# Nanobody against ATP synthase epsilon: what each mutation does at the interface

The target here is the ATP synthase epsilon chain from a member of the Planctomycetota; the sequence may be one domain of it. Epsilon is part of the rotating central stalk of ATP synthase.

Target sequence: MAQSKGIELVVVTPERQVLSQTVHSVVIPAHDGELGVLPGRASLMCELGIGQLRYSDAAGEHRLFIDGGFAQVHQNSVAVLTTRALSSGEITDDLIRGEESAESGAAARPAAQRQLAHRRVSVMRALRPTRR

The binder is a nanobody (VHH), a single antibody domain that touches its target mainly through three loops, CDR1, CDR2 and CDR3.

Starting design: QVQLVESGGGLVQAGGSLRLSCAASRRTYGIITMAWFRQAPGKEREFVAKILWYIGSTTYGDSVKGRFTISRDNAEYLVYLQMDSLKPEDTAVYYCAARDFFLRDPSGDEYDYWGQGTQVTVSS

Predicted complex (target, then binder):
Amino acid sequence: MAQSKGIELVVVTPERQVLSQTVHSVVIPAHDGELGVLPGRASLMCELGIGQLRYSDAAGEHRLFIDGGFAQVHQNSVAVLTTRALSSGEITDDLIRGEESAESGAAARPAAQRQLAHRRVSVMRALRPTRR
Amino acid sequence: QVQLVESGGGLVQAGGSLRLSCAASRRTYGIITMAWFRQAPGKEREFVAKILWYIGSTTYGDSVKGRFTISRDNAEYLVYLQMDSLKPEDTAVYYCAARDFFLRDPSGDEYDYWGQGTQVTVSS
């Protein structure tokens, strides 16, 4: 029987370790697009954008909201350091409304900051729980 | 505030070995790199080795490659420098340093925390 191989995925914020487990696959939201992490030997460090971290395990596919940050990748290990990581169930209507209010208040700010606020709302809405 | 404390320095004959340790005073999730530097009297501080904390990838300075090994203990939040085949030229104060991704010191230094150093003396 072949022994299962995996990727050691760790996700941390300044306050806590959000996730630490062996997973089958990982896609990280690099600053300028999604990057699939291949099992392998190349070391990689990259800046993260606002987007989804996707990973799969025996239970299926999972997704986290990632609010920018940094990733370290080496061989079969991935570390994601981000200011916020939220599961689908942690994204509520109140949270999105709060981000929408910050987006409106950002109207007097540089266009880059407004783009980030729009991106946060967009990614959060895509990740919301579908049910009541 | 994180404080780094080095230990394990001392006097050793050429060809000998020492192991240095560096302990962090508290755990922080933002440390992404831990490193060793050294400085001999009258010389500039020299990079010795670094380890990417979460993934374990290591890098060495040319003067120590093949002789020194950096490693970590995740559970105890410690980093080590095993120094083998020591030469008189390795005599220096050795400093532990760490980079915290979330802190980002605006002073331009790539490392946010530094220890006070430990003396290593290699005699002929």

Nobody has made or tested any of these binders: the structures and the effects on binding are all computed predictions. Residue numbers simply count along each chain, so they won't match antibody numbering schemes.

## How the starting design sits

The nanobody lies against a face of the target made mostly of strands, with a few loop residues at the edges. From CDR1, the binder's Y29 covers the target's V12, E15, R16 and Q17, while I32 sits on F70 and L81 and uses its backbone to hydrogen-bond with Q72.

From CDR2, Y54 lies over a greasy patch of V10, V12, A79 and L81. Its neighbor I55 touches Q72, H74 and S77, and S57 reaches H74. From CDR3, F101 rests on G69, F70 and L81, and F102 contacts T13, P14, L81, T82 and T83. This design is the first incumbent, and each mutant below is compared with the incumbent of its moment.

## The CDR3 aromatics and the middle of CDR2

The F to L change at position 101 is predicted to hurt binding badly, so the incumbent stays. In the incumbent, F101 in CDR3 lies against the target's G69, F70 and L81. With leucine, the model can't place the side chain reliably, so there are no new contacts to compare. A likely reason is that leucine is smaller and has no aromatic ring to lay over this patch.

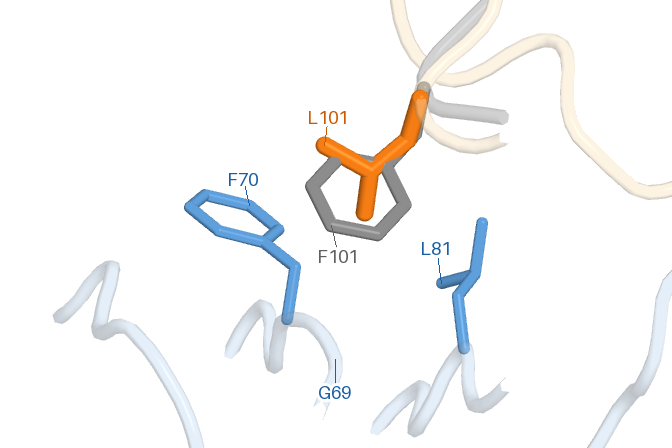
F to L at position 101, with the old side chain in gray, the new one in orange and the target's G69, F70 and L81 in blue. Each close-up shows one of several predicted models, with close polar atoms joined by dashes; the text counts only contacts that most of the models share.

Computed for Y to R at position 54 together with I to V at position 55: weaker binding to the target. The incumbent is kept. Both residues are in CDR2. Y54 covers V10, V12, A79 and L81, but R54 keeps only A79. V55 holds the same three neighbors as I55: Q72, H74 and S77. The visible loss is therefore at position 54, where a charged side chain probably suits a greasy patch poorly, though this pair alone can't assign the blame.

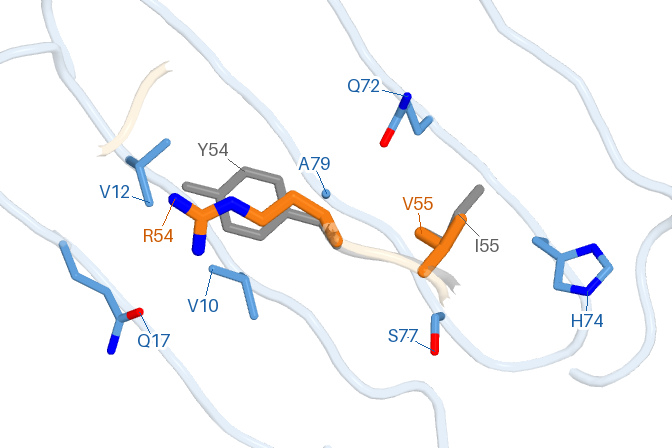
Y to R at position 54 and I to V at position 55, with the target's V10, V12, Q17, Q72, H74, S77 and A79.

The binder with P to S at position 106 and G to P at position 108 should bind the target less avidly than the incumbent, which stays in place. Both positions are in CDR3, and neither has a lasting contact with the target before or after the change, so the contacts don't explain the result. Proline and glycine have unusual effects on backbone flexibility, so a change in the loop's shape is possible, but that is a guess.

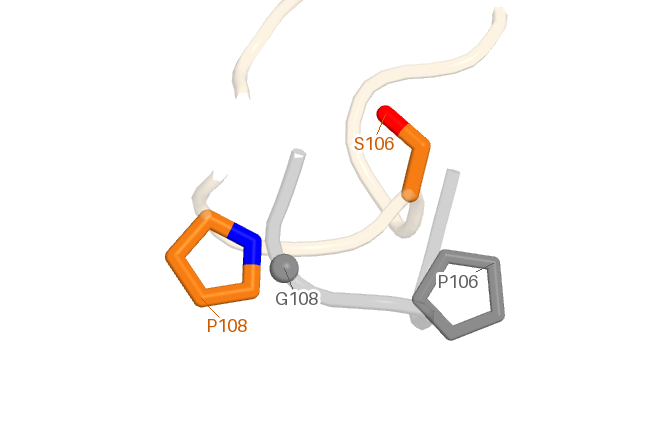
P to S at position 106 and G to P at position 108, with no target residue close enough to be drawn.

Assuming the binder acquires W to S at position 53 and Y to F at position 54, the complex is predicted to be far less stable, and the incumbent remains. In CDR2, W53 only grazes the target's Q72, while Y54 covers V10, V12, A79 and L81. The model settles on no dependable position for either new side chain. Serine gives up a large aromatic surface, while phenylalanine keeps the ring and loses only the hydroxyl. Either change, or both, could be behind the drop.

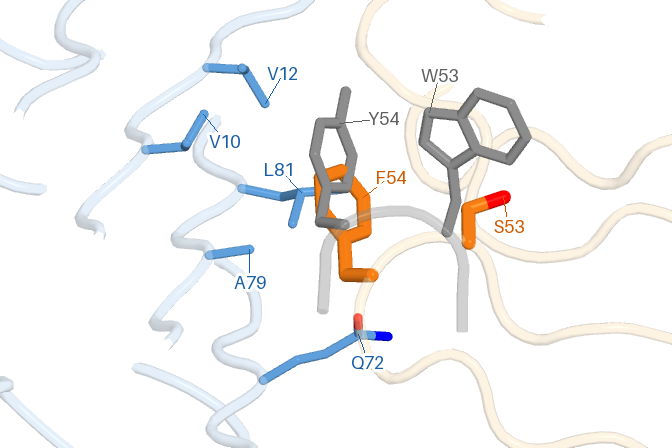
W to S at position 53 and Y to F at position 54, with the target's V10, V12, Q72, A79 and L81.

The Y to V change at position 54 is predicted to hurt binding severely, and the incumbent is unchanged. This time the position is tested alone. Y54 spans V10, V12, A79 and L81, and the valine has no placement worth trusting. Valine is greasy enough for these neighbors, so the problem is probably size: it is much smaller than tyrosine and has no ring.

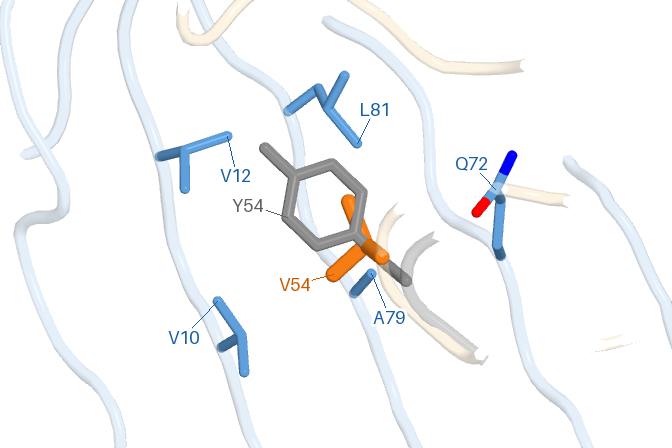
Y to V at position 54, with the target's V10, V12, Q72, A79 and L81.

## The CDR1 edge and the CDR2 face

Computed for Y to S at position 29: much weaker binding to the target. The incumbent holds. Y29 in CDR1 covers V12, E15, R16 and Q17 at one edge of the site. The modelled serine can't be located with any certainty. Serine is tiny beside tyrosine, so it probably leaves most of that surface uncovered.

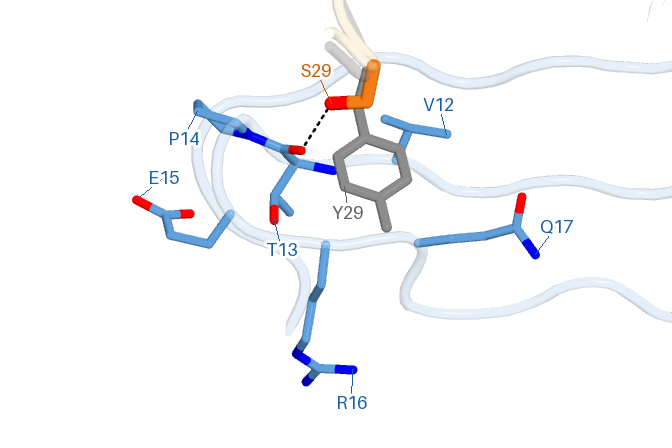
Y to S at position 29, with the target's V12, T13, P14, E15, R16 and Q17.

The binder with I to Y at position 55 should bind the target far less avidly than the incumbent, which is carried on. I55 in CDR2 sits against Q72, H74 and S77, and the tyrosine that replaces it gets no reliable position. The likely trouble is bulk, since tyrosine is much larger than isoleucine and may not fit in the same space.

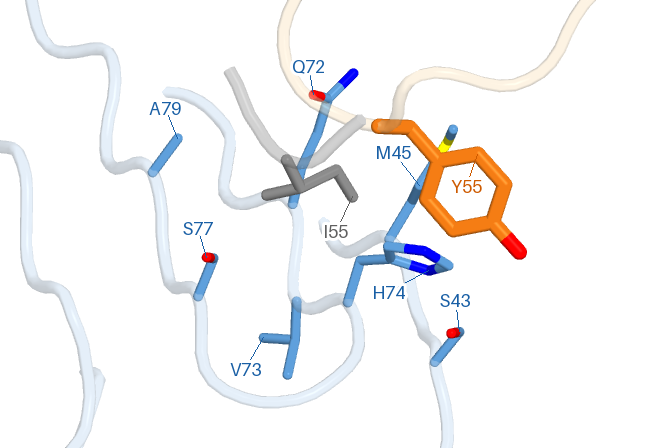
I to Y at position 55, with the target's S43, M45, Q72, V73, H74, S77 and A79.

Assuming the binder acquires I at position 54 in place of Y, the complex is expected to be far less stable, so the incumbent stays. Y54 is the CDR2 residue over V10, V12, A79 and L81. Isoleucine is bigger than valine and just as greasy, yet the model is equally unsure where to put it. That fits the idea that this patch calls for a broad ring and not just a greasy side chain.

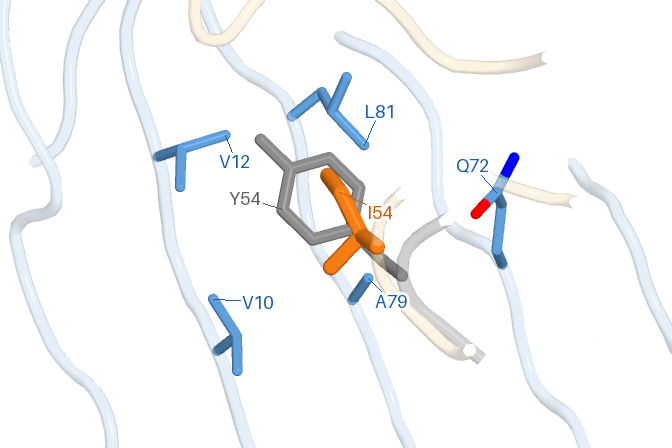
Y to I at position 54, with the target's V10, V12, Q72, A79 and L81.

## Where CDR2 and CDR3 meet the strands

The combined L to W change at position 52 and F to Y change at position 101 is predicted to help binding, and this mutant becomes the new incumbent. In CDR2, L52 makes only marginal contact with M45 and Q72, whereas W52 sits firmly against both. In CDR3, Y101 keeps the phenylalanine's neighbors G69, F70 and L81, and its side chain adds a hydrogen bond to the backbone of G69. Tryptophan's larger surface and tyrosine's hydroxyl are both plausible contributors, but the two mutations arrive together and can't be ranked.

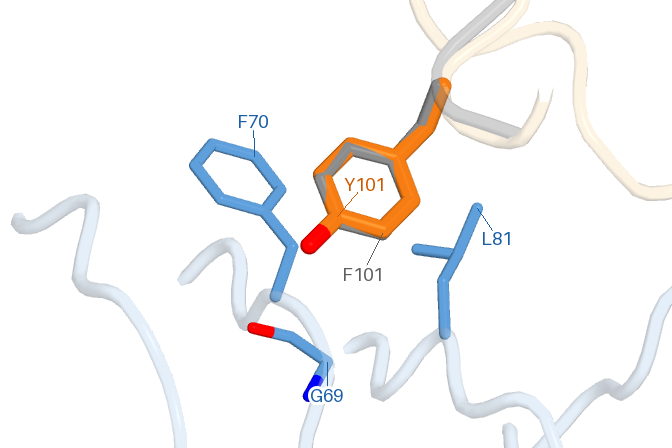
The F to Y half of the mutant, at position 101, with the target's G69, F70 and L81.

Computed for G to Y at position 30 and Y to S at position 101: much weaker binding to the target. The incumbent, with W52 and Y101, stays. In CDR1, G30 has only a slight touch on L81, while Y30 gains P14. P106 in CDR3 also picks up F70. Against those gains, S101 loses the hydrogen bond to G69 and keeps just a weak brush with L81. Serine is probably too small to replace the tyrosine, although the share due to Y30 is unknown.

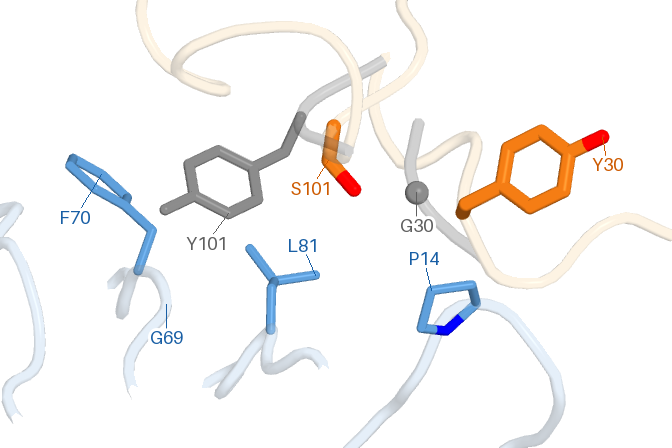
G to Y at position 30 and Y to S at position 101, with the target's P14, G69, F70 and L81.

The binder with Y to H at position 101 and F to I at position 102 should bind the target far less avidly than the incumbent, which is kept. Two neighboring CDR3 contacts change at once: Y101 on G69, F70 and L81, and F102 on T13, P14, L81, T82 and T83. Neither replacement has a believable placement. Both are smaller than what they replace, and isoleucine also lacks a ring, but the pair doesn't show which matters more.

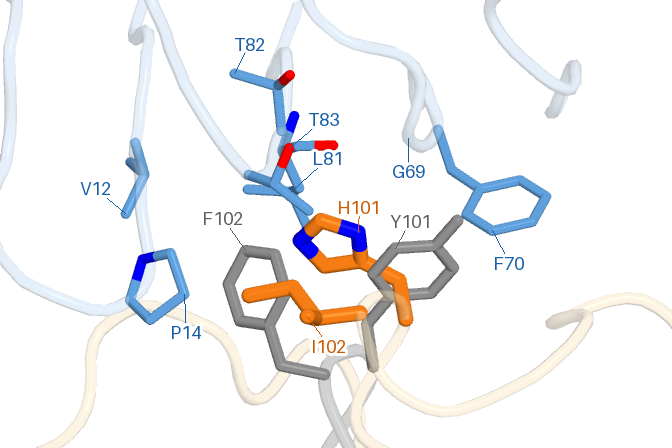
Y to H at position 101 and F to I at position 102, with the target's V12, P14, G69, F70, L81, T82 and T83.

Assuming the binder acquires L at position 57 in place of S, the complex is predicted to be more stable, and this mutant takes over as the incumbent. The residue is in CDR2 and contacts the target's H74 both before and after. Leucine is larger and greasier than serine, so it probably covers H74 better. W52 also gains contact with F70.

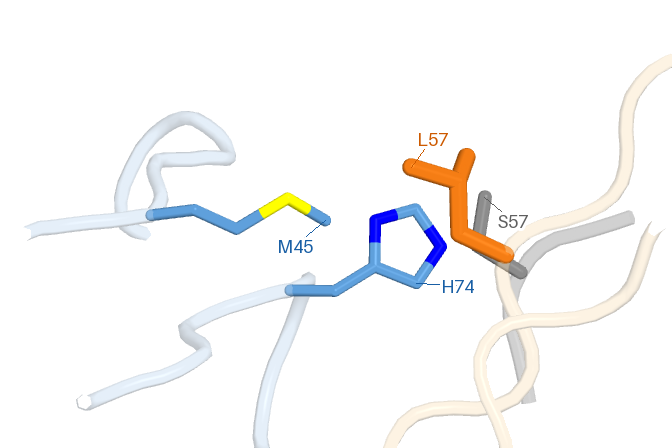
S to L at position 57, with the target's M45 and H74.

## The CDR1 edge and the CDR3 tip

The Y to F change at position 29 is predicted to be about neutral for binding, so the incumbent is not replaced. F29 in CDR1 touches the same four target residues as Y29: V12, E15, R16 and Q17. The only thing removed is the hydroxyl, which therefore seems to matter little here. Set beside the poor serine mutant, this suggests that the ring does the work.

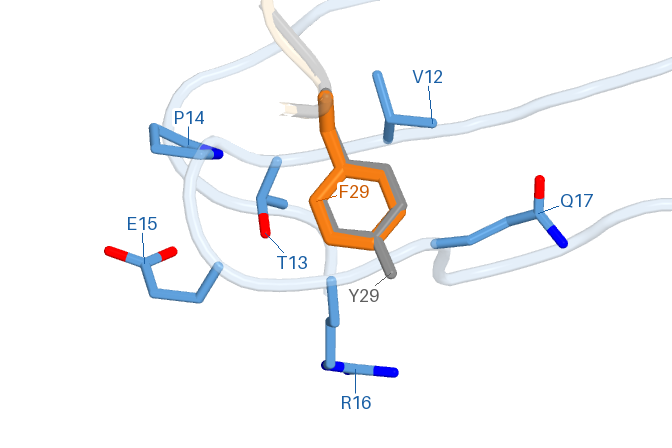
Y to F at position 29, with the target's V12, T13, P14, E15, R16 and Q17.

Computed for Y to M at position 101: much weaker binding to the target. The incumbent stands. In CDR3, M101 still reaches F70 and L81 but loses G69, both the contact and the hydrogen bond to its backbone. Methionine is greasy and fairly long, but it has neither a ring nor a hydroxyl, and either lack could account for the drop.

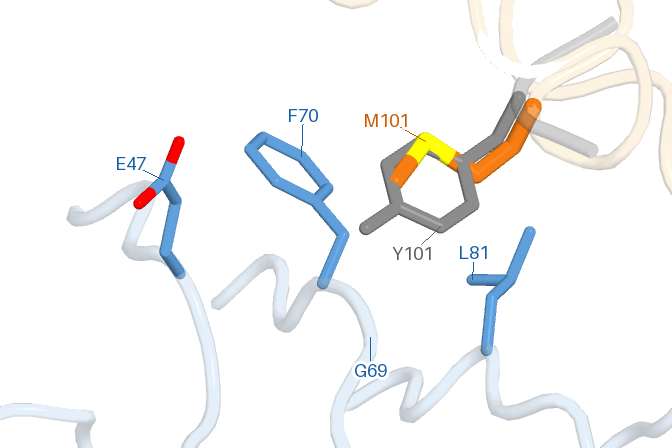
Y to M at position 101, with the target's E47, G69, F70 and L81.

The binder with F to V at position 102 should bind the target far less avidly than the incumbent, which remains. F102 in CDR3 touches T13, P14, L81, T82 and T83, while V102 keeps only P14. The whole pose shifts too: Y101 trades its G69 contacts for P14 and a hydrogen bond to the backbone of T82, W52 leaves F70, and P106 meets M45. Valine is probably too small to hold the loop in its former place.

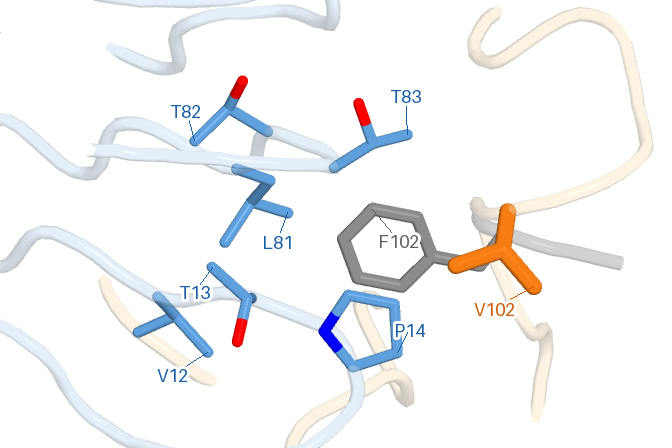
F to V at position 102, with the target's V12, T13, P14, L81, T82 and T83.

Assuming the binder acquires L at position 102 in place of F, the complex is expected to be far less stable, and the incumbent stays. The starting contacts are the same five, T13, P14, L81, T82 and T83, and the model offers no secure position for the leucine. Leucine is larger than valine but still has no ring, so an aromatic side chain looks important here.

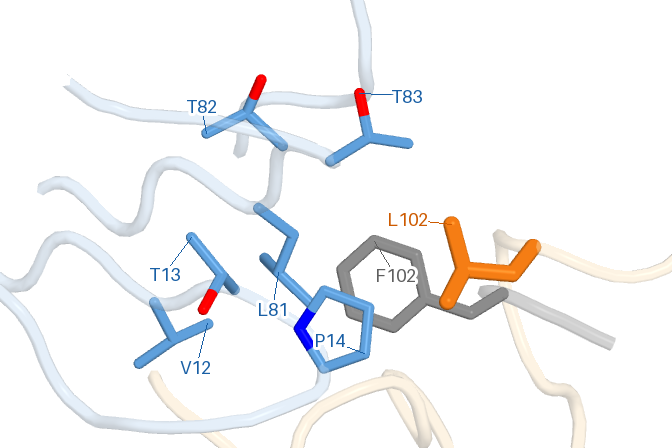
F to L at position 102, with the target's V12, T13, P14, L81, T82 and T83.

## Position 55 in CDR2

The I to V change at position 55 is predicted to help binding, and this mutant becomes the incumbent. In the previous incumbent, I55 contacts M45, Q72, H74 and S77. V55 gives up M45, keeps the other three and gains V78, while the backbone of I32 gains a hydrogen bond with Q72. The slightly smaller valine may simply fit better. The same mutation appears earlier beside R54 in a weaker mutant, which points to the arginine as the likelier problem there, though the rest of the binder differs.

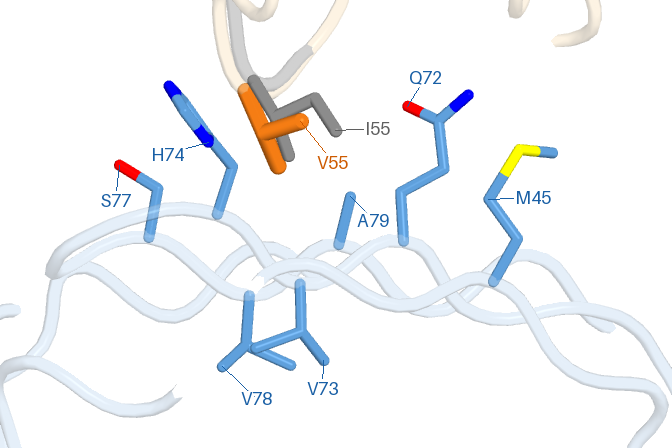
I to V at position 55, with the target's M45, Q72, V73, H74, S77, V78 and A79.

This last incumbent is the overall best, with binding predicted to be far stronger than the starting design's. It carries W52, V55, L57 and Y101, and its interface is modelled with confidence. Y101 is also modelled with a hydrogen bond to the target's E47.

Final design: QVQLVESGGGLVQAGGSLRLSCAASRRTYGIITMAWFRQAPGKEREFVAKIWWYVGLTTYGDSVKGRFTISRDNAEYLVYLQMDSLKPEDTAVYYCAARDYFLRDPSGDEYDYWGQGTQVTVSS

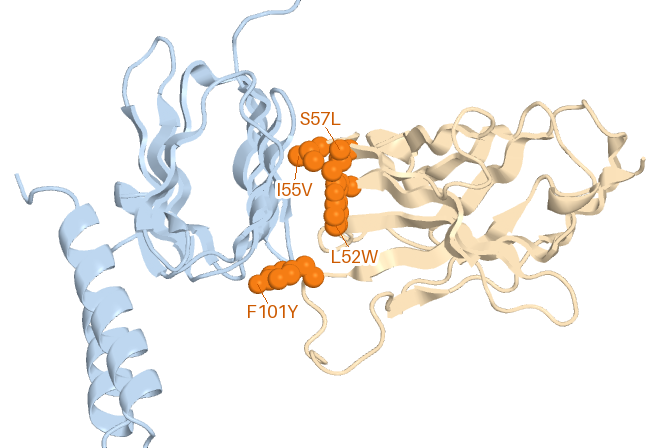
The whole final complex, with the target in pale blue, the binder in pale orange and the side chains that differ from the start as orange spheres.

## What this target wants from a binder

The predictions favor large aromatic side chains at four binder positions. Position 29 needs a ring over V12, E15, R16 and Q17; tyrosine and phenylalanine do about equally well, and serine fails. Position 54 favors tyrosine over V10, V12, A79 and L81. Valine and isoleucine fail alone, while arginine and phenylalanine fail only in pairs, so the value of the hydroxyl is still open. Position 102 favors phenylalanine against T13, P14, L81, T82 and T83, and valine and leucine are poor substitutes.

Position 101 favors tyrosine, which can cover G69, F70 and L81 and also hydrogen-bond. Methionine is clearly worse there, but the gain over phenylalanine comes with W52 and isn't proven separately. W52 itself looks useful against M45 and Q72, with the same doubt.

Around Q72 and H74, fit matters more than size alone. Position 55 favors a compact greasy side chain, with valine ahead of isoleucine and tyrosine too much. Position 57 favors leucine over serine against H74.

What to avoid is shrinking the aromatic residues, putting a charge over the V10, V12 and L81 patch, or assuming that CDR3 residues without contacts are free to change: the paired mutations at 106 and 108 are predicted to cost binding even though neither residue touches the target.